Shaping a minibinder against a MarR family regulator

The target was a MarR family transcriptional regulator from Alphaproteobacteria: MTEPKPQTIATWIALANANRVVLEGIEDALKAAGLPRLDWYDALLEIEKAGAAGIRPFDLKERLLLPQYGMSRLLDRMAKAGLVDRQGVENDGRGQIVSLTPEGRSVRRAMWPVYAERLTRSVEGSISQEEASDLARLLNKLAHPES

The starting design was a 75-residue minibinder: SPEYLDRLAERLEASKGTPAERLRLARDELVKNGVSPEEADNPRAVIRFLARNVGEDSPAARGIRGAYIEYAMSQ

Folding the sequences together gives this model.
Amino acid sequence: MTEPKPQTIATWIALANANRVVLEGIEDALKAAGLPRLDWYDALLEIEKAGAAGIRPFDLKERLLLPQYGMSRLLDRMAKAGLVDRQGVENDGRGQIVSLTPEGRSVRRAMWPVYAERLTRSVEGSISQEEASDLARLLNKLAHPES
Amino acid sequence: SPEYLDRLAERLEASKGTPAERLRLARDELVKNGVSPEEADNPRAVIRFLARNVGEDSPAARGIRGAYIEYAMSQ
Repeated sequence: MTEPKPQTIATWIALANANRVVLEGIEDALKAAGLPRLDWYDALLEIEKAGAAGIRPFDLKERLLLPQYGMSRLLDRMAKAGLVDRQGVENDGRGQIVSLTPEGRSVRRAMWPVYAERLTRSVEGSISQEEASDLARLLNKLAHPES
Repeated sequence: SPEYLDRLAERLEASKGTPAERLRLARDELVKNGVSPEEADNPRAVIRFLARNVGEDSPAARGIRGAYIEYAMSQ
């Protein structure tokens, strides 16, 4: 029977809290600017990278940085906001292609400066560049445990 | 021309209404000031209208576009 050491517990709690607080700060900044949430940013960016040919929802979901539950509902909301187009695939009644509208590209472009400014303030306002480098290295060891 | 858009954005910023109430405020003010009901009900048309009249990065565009986006996110 293995019980985590106190520092293991402290690390987990610190990681969870830092992630939540930094994300909430970015979301607050986006909301104040009249811009969508980060899950929309993630999707808009990946649709933009797919280019004019567009991308199928399944392939899009596989590319997202943030876990996404309810991909169809997310895309419906984005389409209703005028940011993406959903088009059926001719001769395949089950398939769809998603592409970015000009308005969606404009919104995605507007989001980055807001996201970047708050991310910069949250991290660089709290820790030094050397500390950030060390922290990123340690977090990557946790994310890729193939030691 | 678009002084009413600045005032609308200020009203939206001050509003404590639901997403639906804020969207109606924005939509009704656009219609009152000459935007067709069809266009005011179309988020793409509104986004293009704002870009044309006040610039896509203006405070007015952010506030008014934000009402349409916030409503869509709430659905």

The site took in the target's loop from G34 to R37, helical residues including W40, R77 and A81, and a patch around E103 and S106. The binder met it mainly with its fourth and fifth helices. All structures and binding outcomes here were predicted by computer, and none was measured. Mutations were always in the binder, and each mutant was built on, and compared with, the best design so far.

We begin with P43W and M73V. P43 had rested on the target's A81, and M73 on its P36, R37 and W40. This mutant ranked far worse, with no reliable binding pose. Tryptophan may have been too bulky, or valine too short to replace methionine's reach.

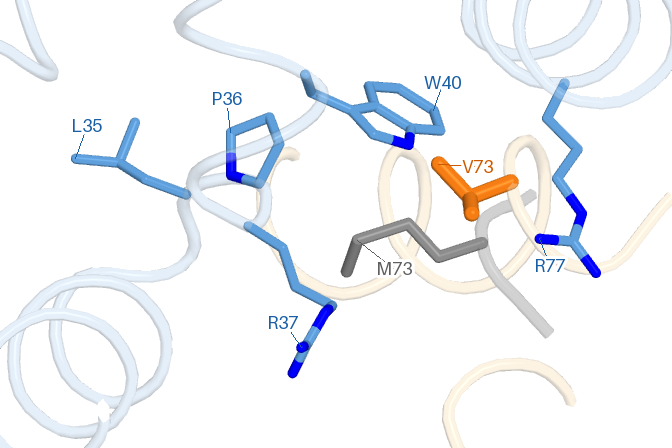
M73V overlaid on the earlier pose near target P36, R37 and W40, with the old side chain gray, the new one orange and target residues blue. Here and below, any dashes link polar atoms that lie close in one sampled model; the text goes by what most predictions agree on, which may be fewer bonds.

Next came R44E, E56K, R62K and A72V. R44 had lain against the target's G82 and T101 and formed a salt bridge with its E103. E56 had hydrogen-bonded to target S106, R62 had grazed target A33 and G34, and A72 had sat on target A81. The combination ranked far worse and could not be placed with confidence. Putting an acid opposite the target's E103 was one likely cause.

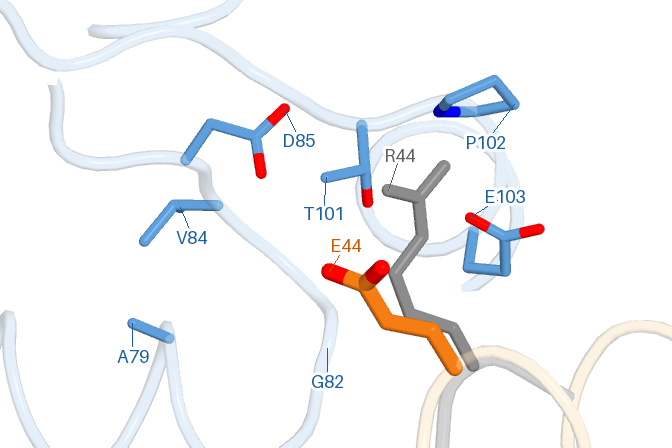
R44E overlaid on the earlier pose near target G82, D85, T101 and E103.

R44Y changed the same salt-bridging arginine, alongside D57Q at a loop residue that brushed the target's A110. The pair ranked far worse, and no dependable pose emerged. Tyrosine can pack but carries no positive charge, which suggested that bulk could not stand in for the arginine.

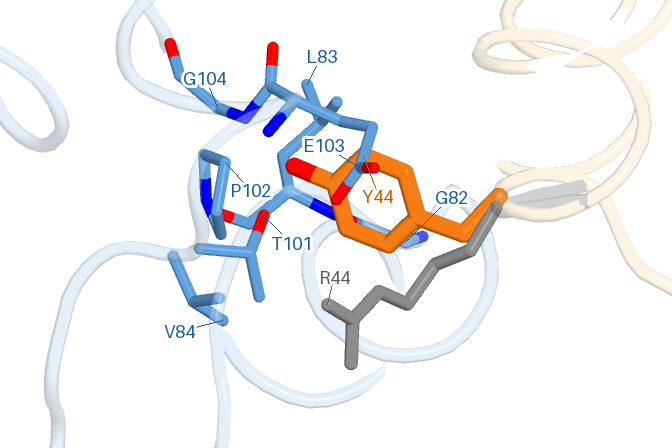
R44Y overlaid on the earlier pose near target G82, T101 and E103.

D57N and M73E altered that light touch on the target's A110 and the methionine lying over its P36, R37 and W40. This mutant ranked better and became the best design so far. N57 still only brushed A110. E73 stayed against target R37 and W40, hydrogen-bonded to the backbone of R37, and used its own backbone to bond with target R77. Elsewhere, the binder's R65 gained hydrogen bonds to the backbone of target A33 and G34, and its I69 reached target L35. Glutamate plausibly suited this arginine-rich spot by combining a stem that packs with a tip that accepts hydrogen bonds, though N57 may have contributed.

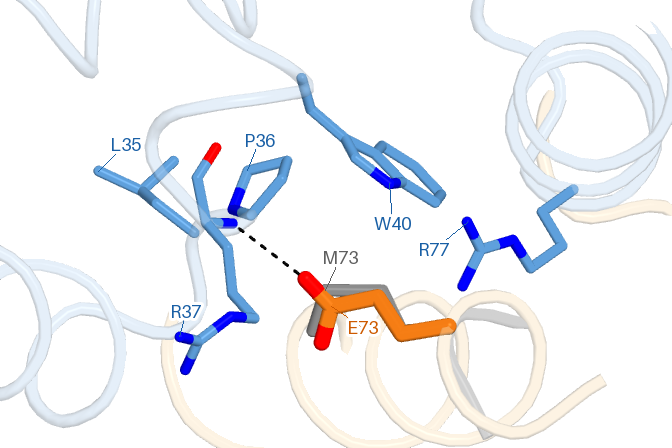
M73E among target P36, R37, W40 and R77.

Then P43Y replaced the proline on the target's A81, and E73Q the glutamate bonded to its R37. The result ranked worse. Y43 still met A81, and Q73 kept the hydrogen bonds while also touching target P36, but the binder's I69 lost target L35. Removing a negative charge near the target's arginines could have mattered, as could the larger ring at 43.

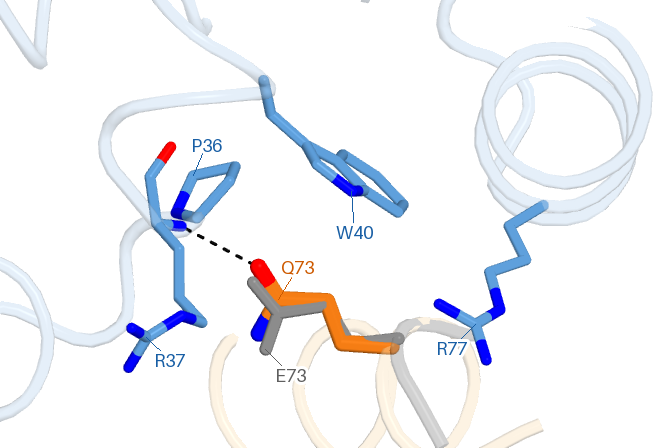
E73Q beside target P36, R37, W40 and R77.

N57I and S74Q involved peripheral residues: N57 had skimmed the target's A110, and S74 had no lasting partner. They ranked far worse. Neither new side chain held a contact, and the binder's I69 again slipped off target L35. The contacts did little to explain so large a drop.

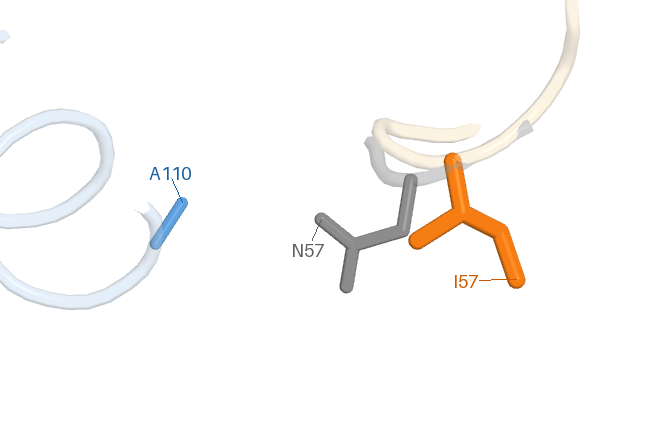
N57I near target A110.

Another mutant combined R44G, I69Q, A72E and Q75D. R44 had paired with the target's E103, I69 had covered its L35 and P36, A72 had met its K80 and A81, and the backbone of Q75 had bonded to its R73. This set ranked far worse, without a credible pose. Deleting the salt bridge while making nonpolar contacts polar probably removed too much support at once.

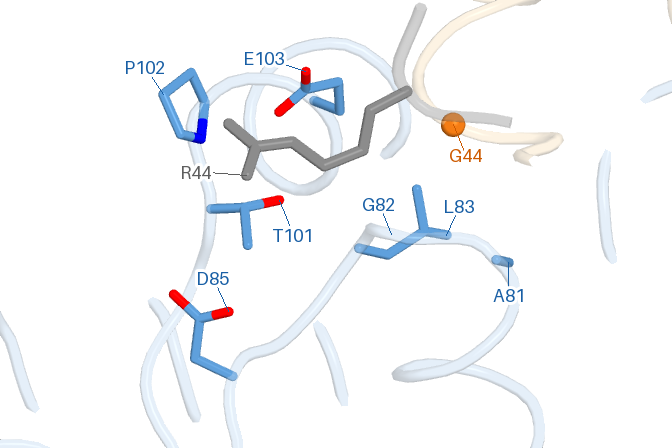
R44G near target G82, D85, T101 and E103.

I47L and A51R both lay on the fourth helix, where I47 had leaned on the target's E103 and A51 had made no steady contact. Together they ranked better, and both were carried forward. L47 still leaned on E103, R51 just reached target S106, and the binder's R65 now lay against target L35. Leucine may have fitted more comfortably, or the added positive charge may have complemented the acidic patch.

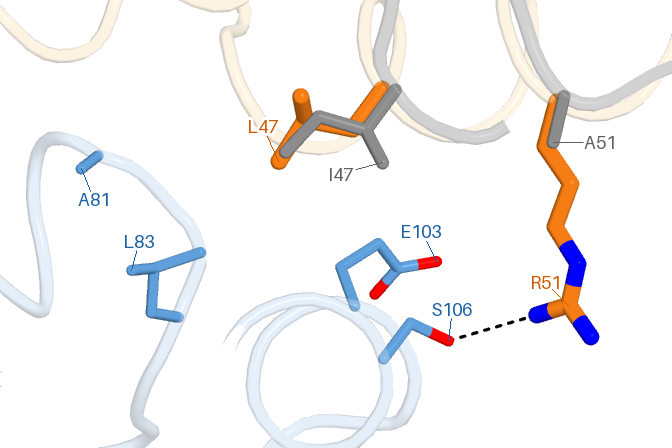
I47L and A51R near target L83, E103 and S106.

With L47D and E73Y, the residues changed were the leucine on the target's E103 and the glutamate on its R37 and W40. The mutant ranked far worse and had no trustworthy pose. Aspartate would be expected to repel E103, and a rigid tyrosine might not fit where slender, flexible side chains had.

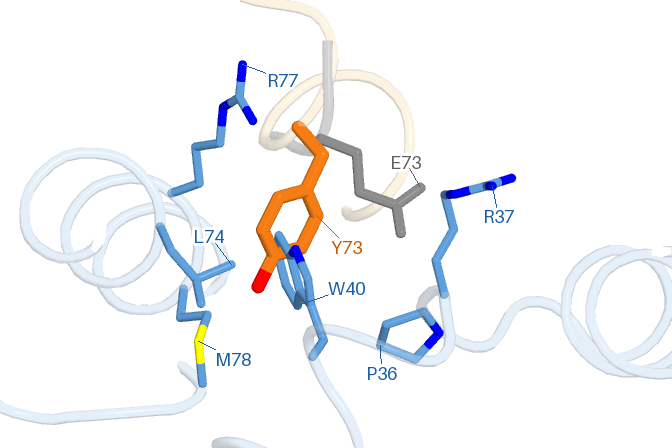
E73Y overlaid on the earlier pose near target P36, R37, W40 and R77.

I69L and A72L exchanged nonpolar residues on the fifth helix. I69 had touched the target's L35 and P36, and A72 its A81. This design ranked far worse. L69 kept P36 but lost L35, while L72 met target K80 as well as A81. Shape seemed to count for more than greasiness, and a larger residue at 72 may have held the helix away.

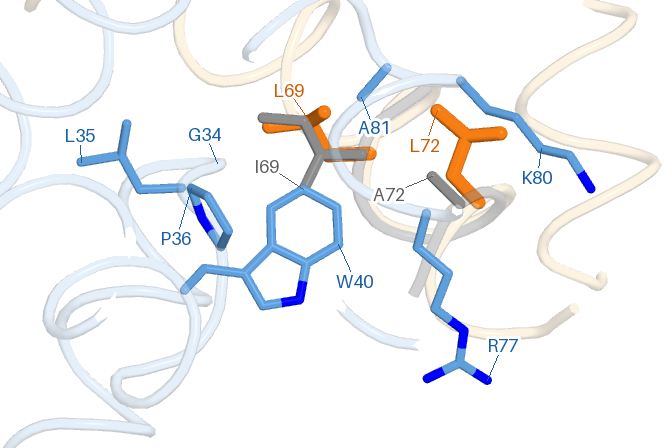
I69L and A72L near target L35, P36, K80 and A81.

The next pair was E56F and Q75A. By then E56 only grazed the target's S106, while Q75 still bonded through its backbone to target R73. The pair ranked far worse, leaving the pose uncertain. Alanine could in principle keep a backbone bond, so the large aromatic in the loop was a suspect, but an unproven one.

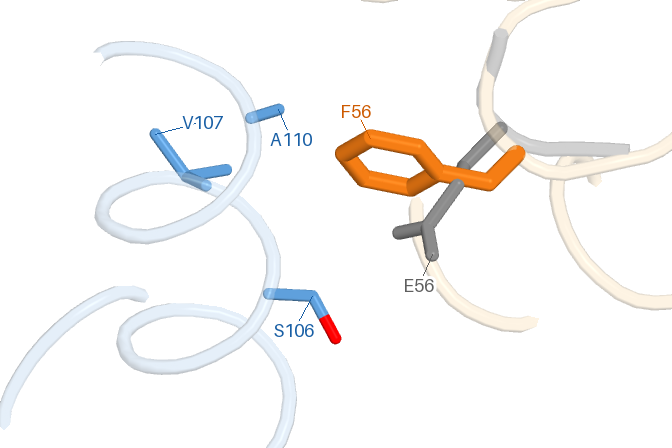
E56F overlaid on the earlier pose near target S106, V107 and A110.

A14R, R48S, E56G and G63P arrived together. A14 and G63 had no steady contact, R48 had formed a salt bridge with the target's E103, and E56 had brushed its S106. The mutant ranked better, and all of these joined the best design so far. S48 hardly reached E103, and R14, G56 and P63 held no contacts. In this design, however, the binder's R51 paired with target E103, and its R44 with target D85 as well as E103. Shortening residue 48 may have freed room for those arginines, though the other mutations could have helped by adjusting the binder's own structure.

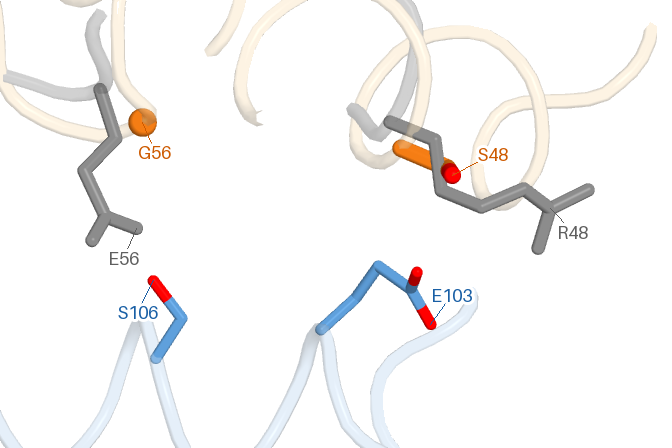
R48S and E56G near target E103 and S106.

R51Y then changed that new partner of the target's E103, and G66S a glycine lying just by its G34. This ranked far worse, with no convincing pose. Tyrosine could not keep the salt bridge, and even serine may have crowded the target's loop.

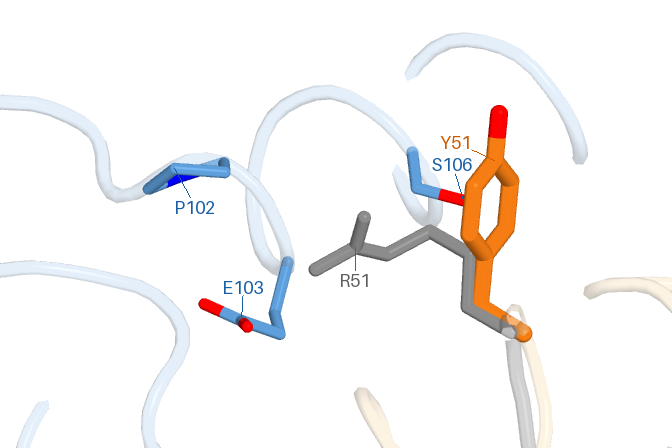
R51Y near target P102, E103 and S106.

R51A altered the same bridge to target E103, with N57T at the faint contact on target A110. The design ranked worse. Neither A51 nor T57 kept hold of the target, and the missing charge pair was the likelier cause.

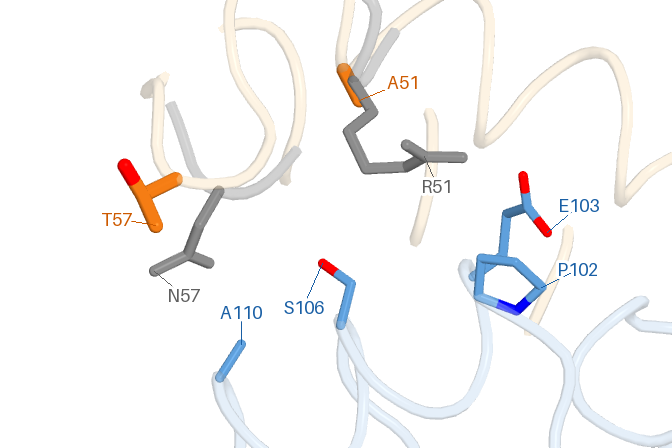
R51A and N57T near target E103, S106 and A110.

R51A appeared again with P43M, L47Y and R62G. P43 had rested on the target's A81, L47 and R51 had engaged its E103, and R62 had lain on its A33. These ranked far worse. M43 and Y47 kept their partners, but A51 had none and G62 only skimmed target G34. The binder's R65 also lost its packing on target L35, and its E73 that on target R37. Weakened contacts along both helices probably added up.

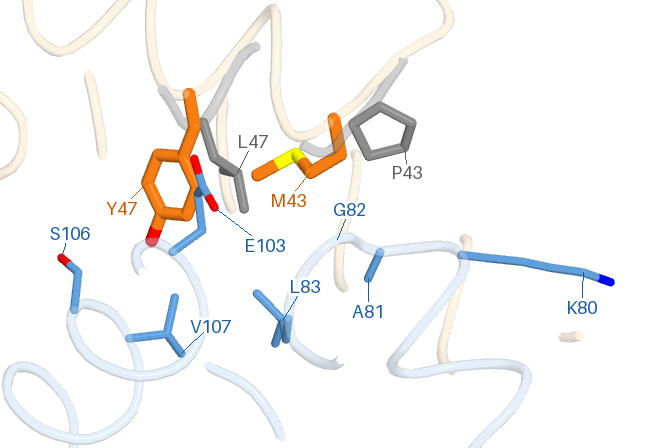
L47Y and P43M near target A81, L83 and E103.

N57Q and A72P changed the asparagine near the target's A110 and the alanine on its A81. The mutant ranked far worse and could not be reliably positioned. Proline lacks the amide hydrogen a helix needs, so it may have distorted the binder just ahead of its E73.

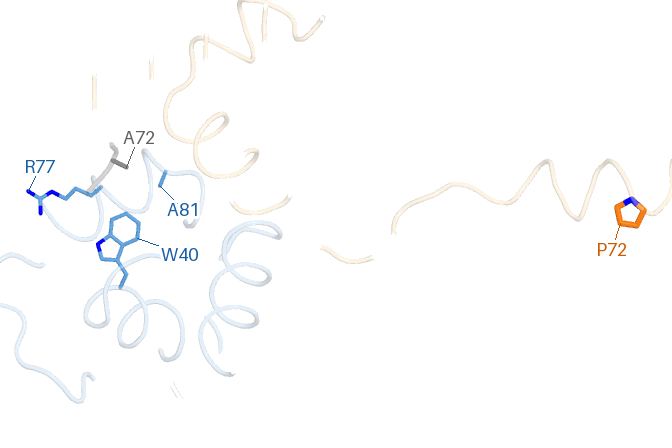
A72P overlaid on the earlier pose near target W40, R77 and A81.

L47I and S48R restored starting residues where L47 had pressed on the target's E103 and S48 had scarcely touched it. The reversal ranked worse. I47 packed there and R48 regained its salt bridge, but the binder's R51 lost target E103 and its R44 lost target D85. This supported the idea that an arginine at 48 competed with better-placed neighbors, although the change at 47 was not separated from it.

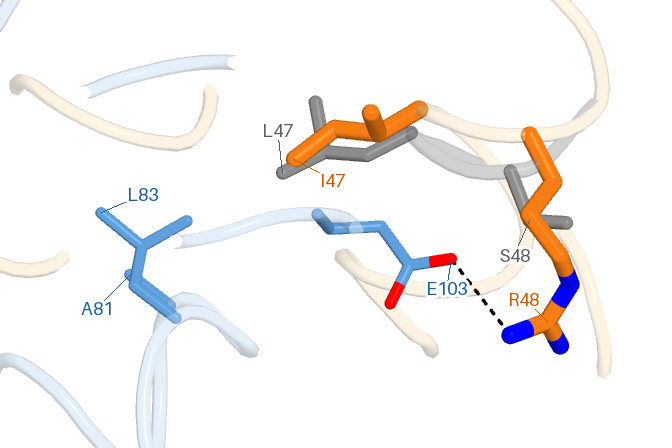
L47I and S48R near target A81, L83 and E103.

The best design overall carried A14R, I47L, R48S, A51R, E56G, D57N, G63P and M73E. It ranked far better than the start, with a confidently predicted interface. Its sequence was: SPEYLDRLAERLERSKGTPAERLRLARDELVKNGVSPEEADNPRAVLSFLRRNVGGNSPAARPIRGAYIEYAESQ

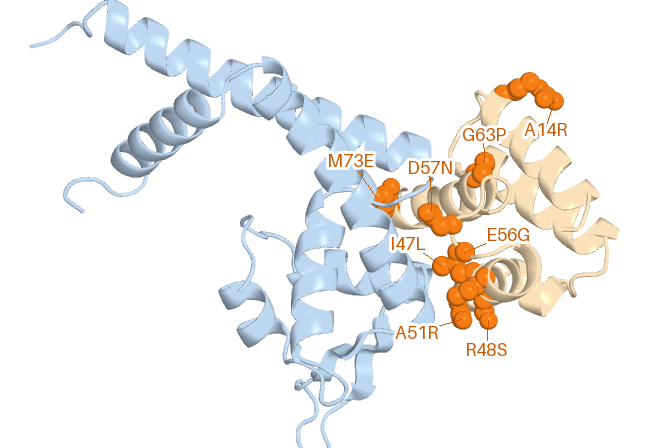
The whole final complex, with the target pale blue, the binder pale orange and side chains that differ from the start shown as orange spheres.

So what did this target want? Mutations always came in groups, so each preference is an inference. On the fourth helix, the predictions favored arginine at 44 facing the target's D85 and E103, another at 51 facing E103, leucine at 47 and a small residue at 48. Against the target's A81, they favored compact P43 and A72. Along the target's A33 to P36, the binder's R62 and I69 supplied packing and its R65 supplied hydrogen bonds to the target's backbone. Position 73 did best with glutamate against the target's R37 and W40, while the binder's Q75 bonded through its backbone to target R73.

The predictions argued against acids facing the target's E103, the loss of binder R44 or R51, larger residues at binder positions 43 and 72, aromatics at the positions where they were tried, and proline late in the fifth helix.